# Side-chain changes in a nanobody designed against a viral ankyrin repeat domain protein

Target, an ankyrin repeat domain protein from an unclassified virus: MSAVQAIDAKKPLTTWDCTLAAEKGDLDQLRRLIDQGCPHNESASCQAAWRGDLATLQYLQAQGCAWTESTSAFAVAGNHFEALKWLVSQGCPIGMTTLNEVMAQNNTEMTLWVRNRIRSALQ

Starting nanobody, numbered sequentially along the chain: QVQLVESGGGLVQAGGSLRLSCAASGYTSSIIAMGWFRQAPGKEREGVAAMVLSLGYPLYADSVKGRFTISRDKGKNTVYLQMDSLKPEDTATYYCAAATNRNPFSDLDHWGQGTQVTVSS

All structures and binding outcomes described here were computed, and none was measured experimentally.

## L55V/N103S/F105Y

L55V/N103S/F105Y was predicted to be neutral, so the starting design was kept. In CDR2, Leu55 had covered target Ala73, Phe74, Ala77 and Glu101, whereas the shorter valine reached only Phe74. In CDR3, Ser103 merely grazed target Glu23, while Tyr105 added packing against target Trp16 and Thr19. These losses and gains may have cancelled.

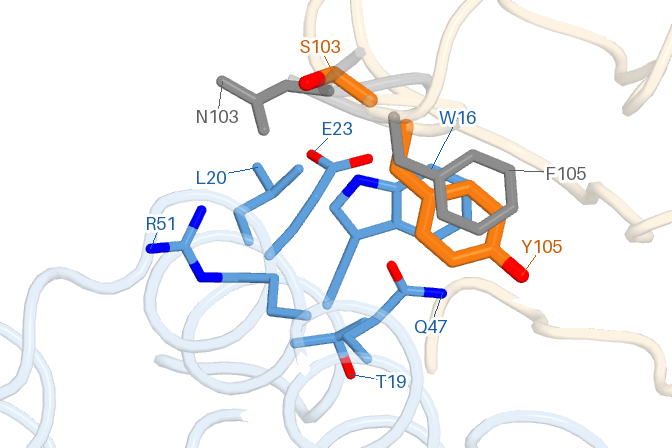
F105Y and N103S near target Trp16, Thr19, Glu23 and Gln47, with old side chains gray, new ones orange and target residues blue. Each close-up shows one of several predicted models, with close polar atoms joined by dashes; a bond that most other predictions lack is treated as absent in the text.

## L55W/S106W

L55W/S106W was predicted to destabilize the complex and was discarded. No reliable binding mode emerged. The bulky indoles may have fitted poorly where Leu55 had packed and Ser106 had hydrogen-bonded to target Glu23.

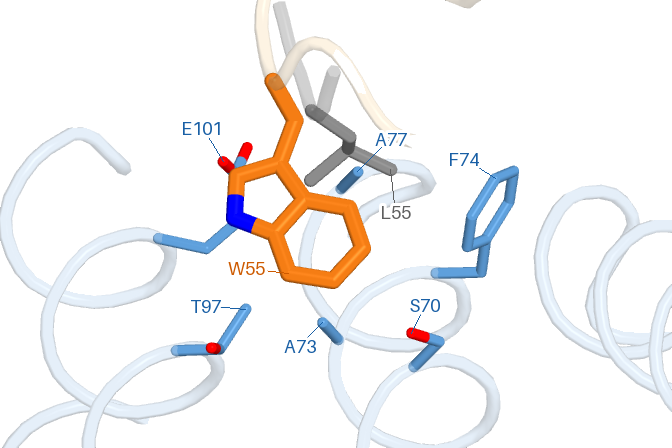
L55W laid onto the earlier pose, near target Ala73, Phe74, Ala77 and Glu101.

## S54R/N103R

S54R/N103R was predicted to be beneficial and became the best design so far. Ser54 had hardly reached target Glu101, but the long, positively charged arginine formed a salt bridge with it. Arg103 packed against target Glu23 as asparagine had. The salt bridge was the likelier source of the gain, although neither change was tested alone.

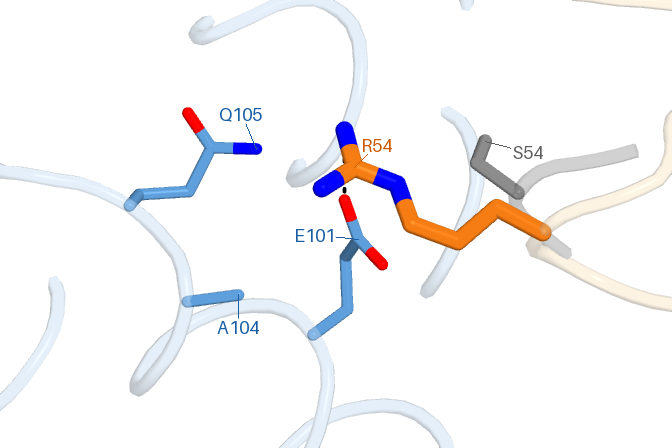
S54R with target Glu101, Ala104 and Gln105.

## G56E/L59D/A99S/P104L

G56E/L59D/A99S/P104L was predicted to stabilize the complex further and was carried forward. Asp59 exchanged leucine's packing on target Trp16 and Thr19 for a hydrogen bond to target Ser43, and binder Phe105 took up that packing. Leu104 replaced proline's contacts with target Glu23 and Trp50 by a backbone hydrogen bond to Glu23. Binder Tyr60 gained a backbone bond to Trp16, while positions 56 and 99 made no lasting contact. No single change could be credited.

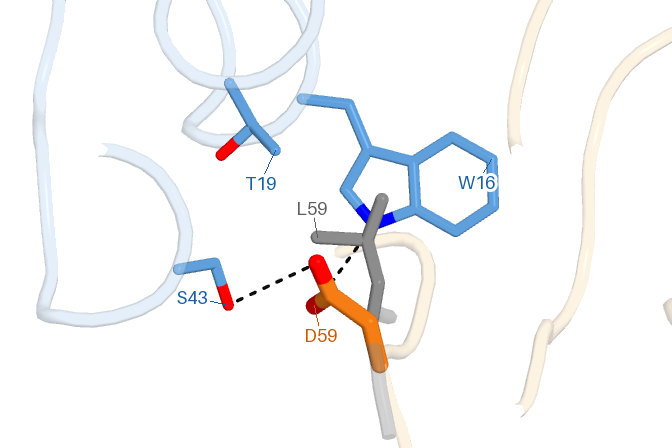
L59D with target Trp16, Thr19 and Ser43.

## L55E/R103D/L104I/F105P

L55E/R103D/L104I/F105P was predicted to be strongly deleterious and was dropped. Its placement was uncertain, but the new carboxylates may have been repelled by target Glu101 and Glu23. Proline also removed the aromatic ring that had rested on target Trp16 and Thr19.

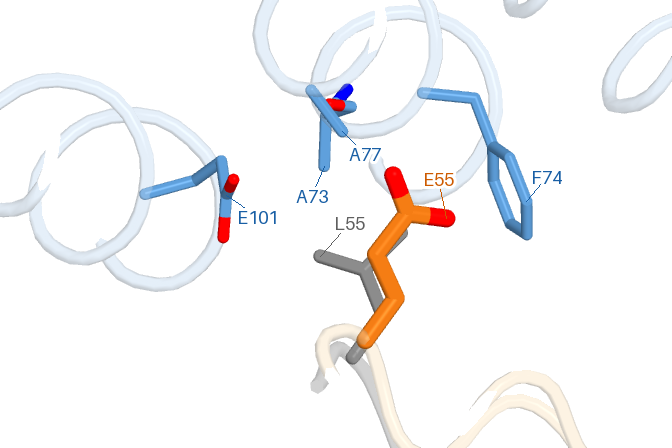
L55E laid onto the earlier pose, near target Ala73, Phe74, Ala77 and Glu101.

## D59L/D107N/L108F

With D59L/D107N/L108F, the complex was predicted to be stabilized, giving a new best design so far. The restored Leu59 gave up the bond to target Ser43 and again packed on target Trp16 and Thr19, while binder Ala50 also met Trp16. Neither Asn107 nor Phe108 touched the target consistently. Nonpolar cover for Trp16 may have helped, as may removing negative charges near a partly acidic surface.

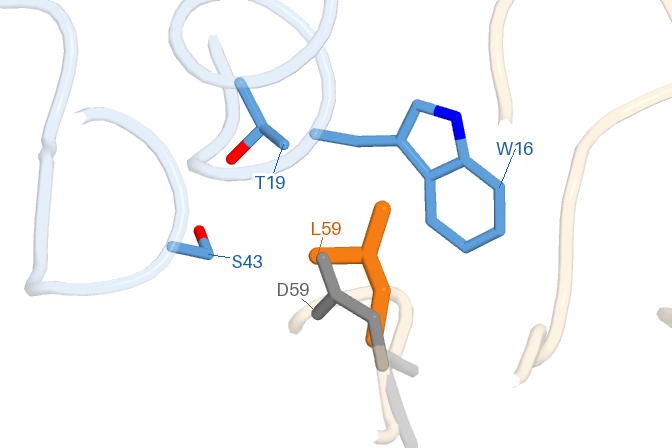
D59L with target Trp16, Thr19 and Ser43.

## L59V/R102A/R103K

L59V/R102A/R103K was predicted to destabilize the complex markedly and was set aside. The shorter Val59 lost target Trp16 and Thr19 and only brushed Ser43. Ala102 kept arginine's backbone hydrogen bond to target Trp50 but not its packing there, and position 103 remained marginal. Reduced cover of both tryptophans plausibly explained the decline.

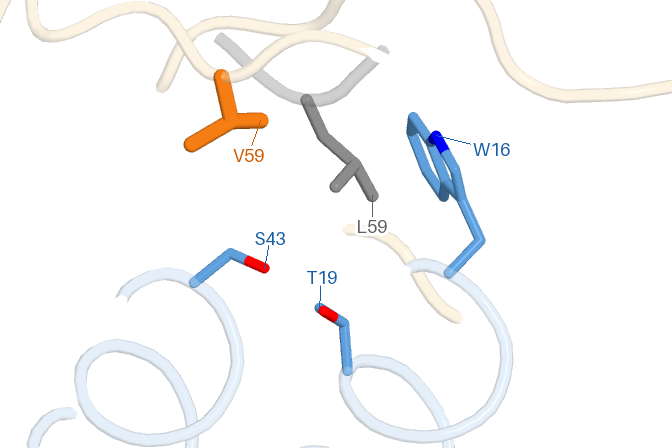
L59V with target Trp16, Thr19 and Ser43.

## R54N/Y57N/L104H

R54N/Y57N/L104H was predicted to be highly deleterious and was not kept. The model could not place it confidently. Asn54 lacked the charge to pair with target Glu101. Asn57 was probably too small to replace tyrosine, which had hydrogen-bonded to target Glu42 and the Ser43 backbone while packing on Cys46, Ser70 and Phe74.

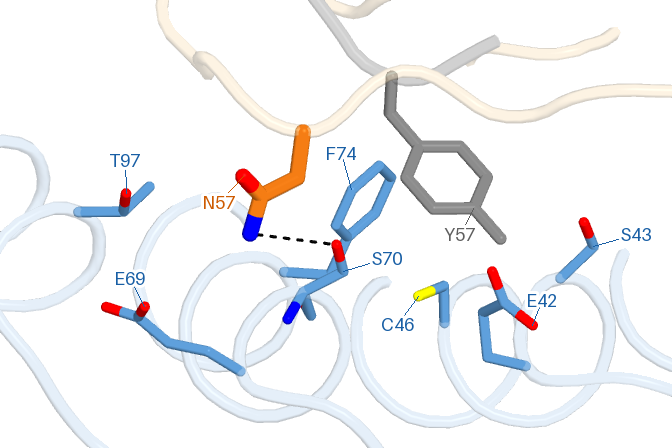
Y57N with target Glu42, Ser43, Cys46, Ser70 and Phe74.

## L55Y/L59F/R102W

For L55Y/L59F/R102W, substantial destabilization was predicted, and the best design so far was retained. Trp102 spread across target Trp50, Phe74, Ala77 and Glu101. However, Tyr55 left target Ala73 and Phe74 for Thr97, and Phe59 moved from target Trp16 and Thr19 toward Ser43, Cys46 and Phe74. Binder Tyr57 lost its hold on Ser43. The larger rings apparently rearranged the interface without improving its fit.

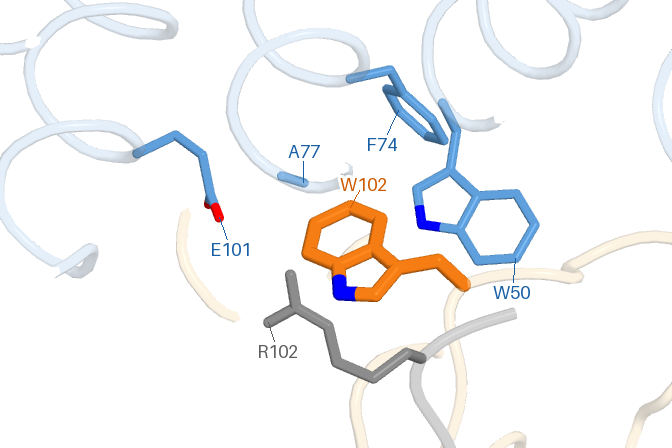
R102W with the old binder laid onto the new pose, near target Trp50, Phe74, Ala77 and Glu101.

## A33T/L104P/S106G

A33T/L104P/S106G was predicted to be beneficial and became the best design so far. The restored Pro104 packed on target Glu23 and Trp50, giving up leucine's backbone hydrogen bond. Gly106 kept only serine's backbone bond to Glu23, and binder Arg103 now lay against target Glu23 and Lys24. Thr33, in CDR1, made no stable contact. A rigid proline and a compact glycine may have helped CDR3 settle against this helix.

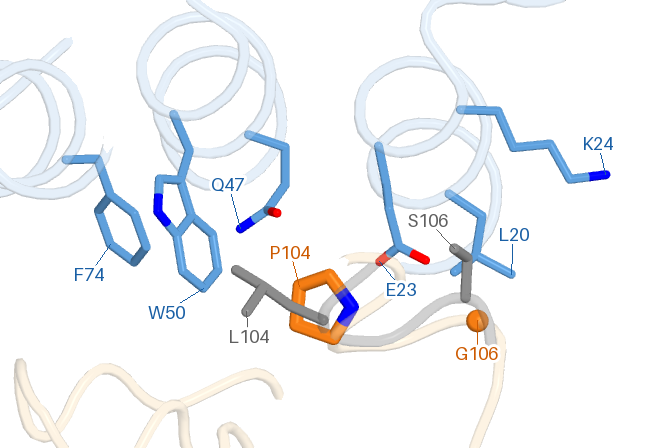
L104P and S106G with target Glu23, Lys24, Gln47 and Trp50.

## L55S/G106I

L55S/G106I was predicted to destabilize the complex severely and was discarded. No dependable pose was found. Serine offered little nonpolar surface to target Ala73 and Phe74, and the branched isoleucine may have hindered the backbone's approach to target Glu23.

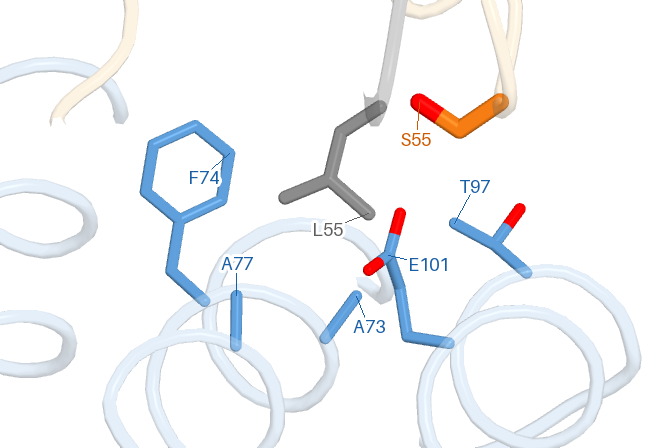
L55S with target Ala73, Phe74, Ala77 and Glu101.

## R54T/P104F

A strongly deleterious effect was predicted for R54T/P104F, which was dropped. Its binding mode was unresolved. Threonine could not form the salt bridge with target Glu101, and phenylalanine may have been too large for proline's place between target Glu23 and Trp50.

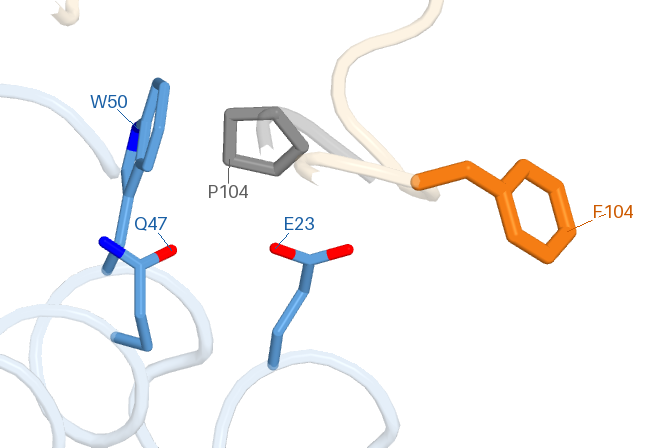
P104F laid onto the earlier pose, near target Glu23, Gln47 and Trp50.

## R54T/Y57S

R54T/Y57S was predicted to destabilize the complex greatly and was not adopted. It also lacked a reliable pose. Both changes shortened CDR2 side chains, presumably sacrificing the charge pair with target Glu101 together with tyrosine's span from target Glu42 to Phe74.

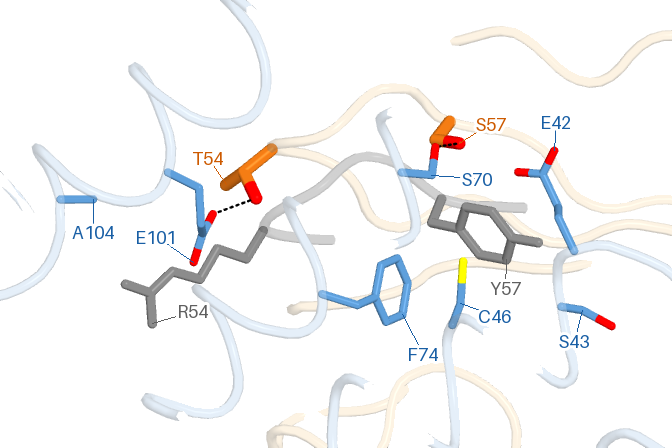
Y57S and R54T with target Glu42, Ser43, Cys46, Phe74 and Glu101.

## R54G/L55F/R102G/F105Y

R54G/L55F/R102G/F105Y was predicted to be markedly deleterious and was set aside. Its position on the target was uncertain. Losing Arg54 and enlarging Leu55 were plausible causes, since Arg102 had scarcely touched the target and Tyr105 had appeared in a neutral mutant.

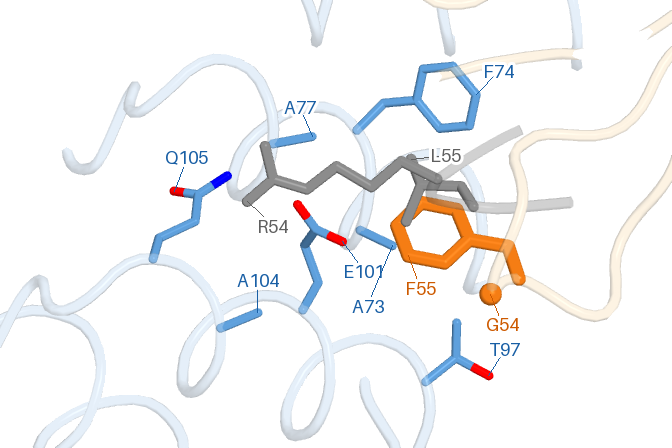
L55F and R54G with target Ala73, Phe74, Ala77 and Glu101.

## L55Y/P104H

L55Y/P104H was predicted to cause a large destabilization and was not kept. Tyr55 hydrogen-bonded to target Glu101 but lost Ala73, while His104 hydrogen-bonded to target Gln47 and, through its backbone, Glu23. Elsewhere, binder Val52 left target Trp50, and binder Phe105 lost its backbone bond to target Trp16. The new polar contacts apparently did not compensate for the disturbed fit.

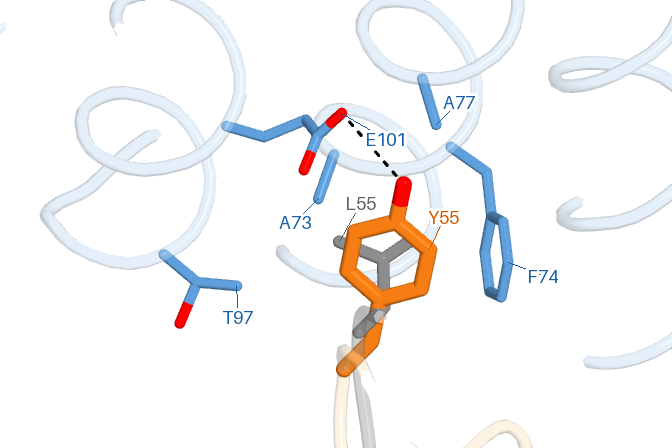
L55Y with target Ala73, Phe74, Ala77 and Glu101.

## R54K/L59I/R103P

R54K/L59I/R103P was predicted to be highly deleterious and was discarded. Lys54 preserved the salt bridge with target Glu101. However, Ile59 only skimmed target Trp16 and lost Thr19, and Pro103 lost target Lys24. Binder Tyr57 and Phe105 also lost hydrogen bonds, suggesting that a correctly placed charge could not offset poorer fit elsewhere.

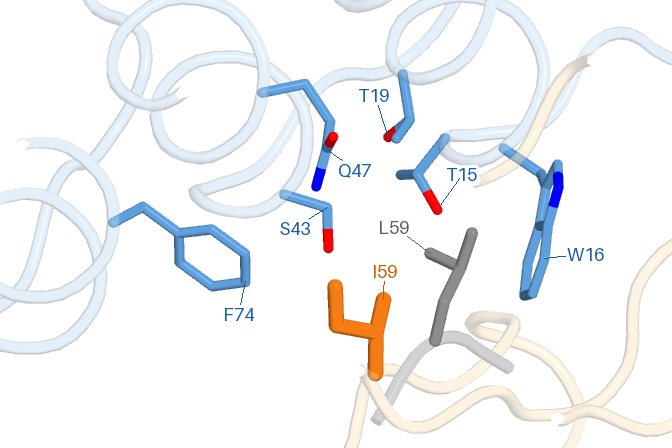
L59I with target Trp16, Thr19, Ser43, Gln47 and Phe74.

## L59Y/R102G/G106K

L59Y/R102G/G106K was predicted to destabilize the complex sharply and was dropped. Tyr59 hydrogen-bonded to target Gln47 but left Trp16, as did binder Ala50. Lys106 lost the backbone bond to target Glu23 and made only glancing contact despite its complementary charge. Gly102 remained peripheral. Poorer contact with Trp16 and Glu23 probably contributed.

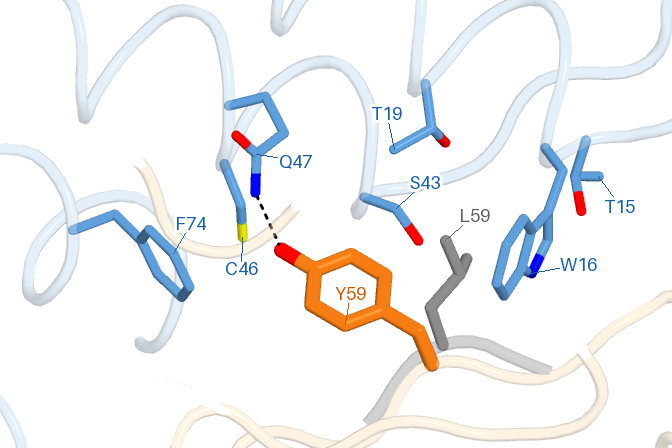
L59Y with target Trp16, Thr19, Ser43 and Gln47.

## Final design and target preferences

The best design overall carried A33T/S54R/G56E/A99S/N103R/S106G/D107N/L108F. It had a confidently modelled interface and was predicted to form a far more stable complex than the starting nanobody.

Final sequence: QVQLVESGGGLVQAGGSLRLSCAASGYTSSIITMGWFRQAPGKEREGVAAMVLRLEYPLYADSVKGRFTISRDKGKNTVYLQMDSLKPEDTATYYCAASTNRRPFGNFDHWGQGTQVTVSS

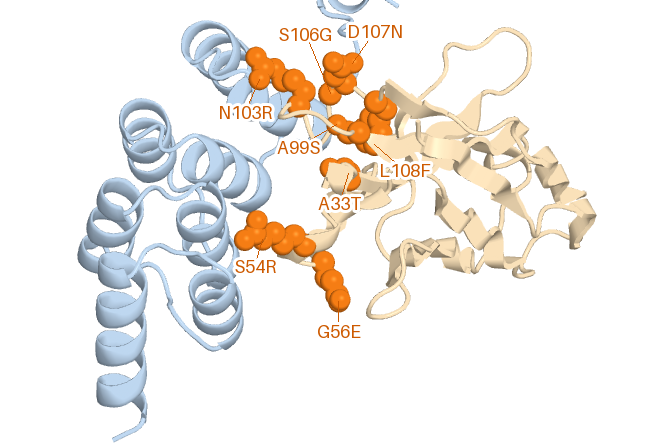
The final complex, with the target pale blue, the binder pale orange and side chains differing from the start as orange spheres.

The predictions favored closely fitted nonpolar cover for target Trp16, Trp50 and Phe74, flanked by polar contacts to its glutamates. In CDR2, this meant arginine at 54 to pair with target Glu101, leucine at 55 over Ala73 and Phe74, tyrosine at 57 between Glu42 and Phe74, and leucine at 59 against Trp16 and Thr19. Valine at 55 and aspartate at 59 were tolerated in particular combinations. Binder Ile32, Ala50 and Val52 supplied further packing, and framework Asp62 hydrogen-bonded to target Thr15.

In CDR3, the predictions favored Arg103 along target Glu23 and Lys24, Pro104 against Trp50, an aromatic ring at 105, and a small residue at 106 whose backbone could reach Glu23. They disfavored mutants with aromatic rings at 55, 59 or 104, valine or isoleucine at 59, large residues at 106, acids facing the target's glutamates, or replacements of Arg54 or Tyr57. Because every mutant combined several changes, these preferences for individual positions remained inferences.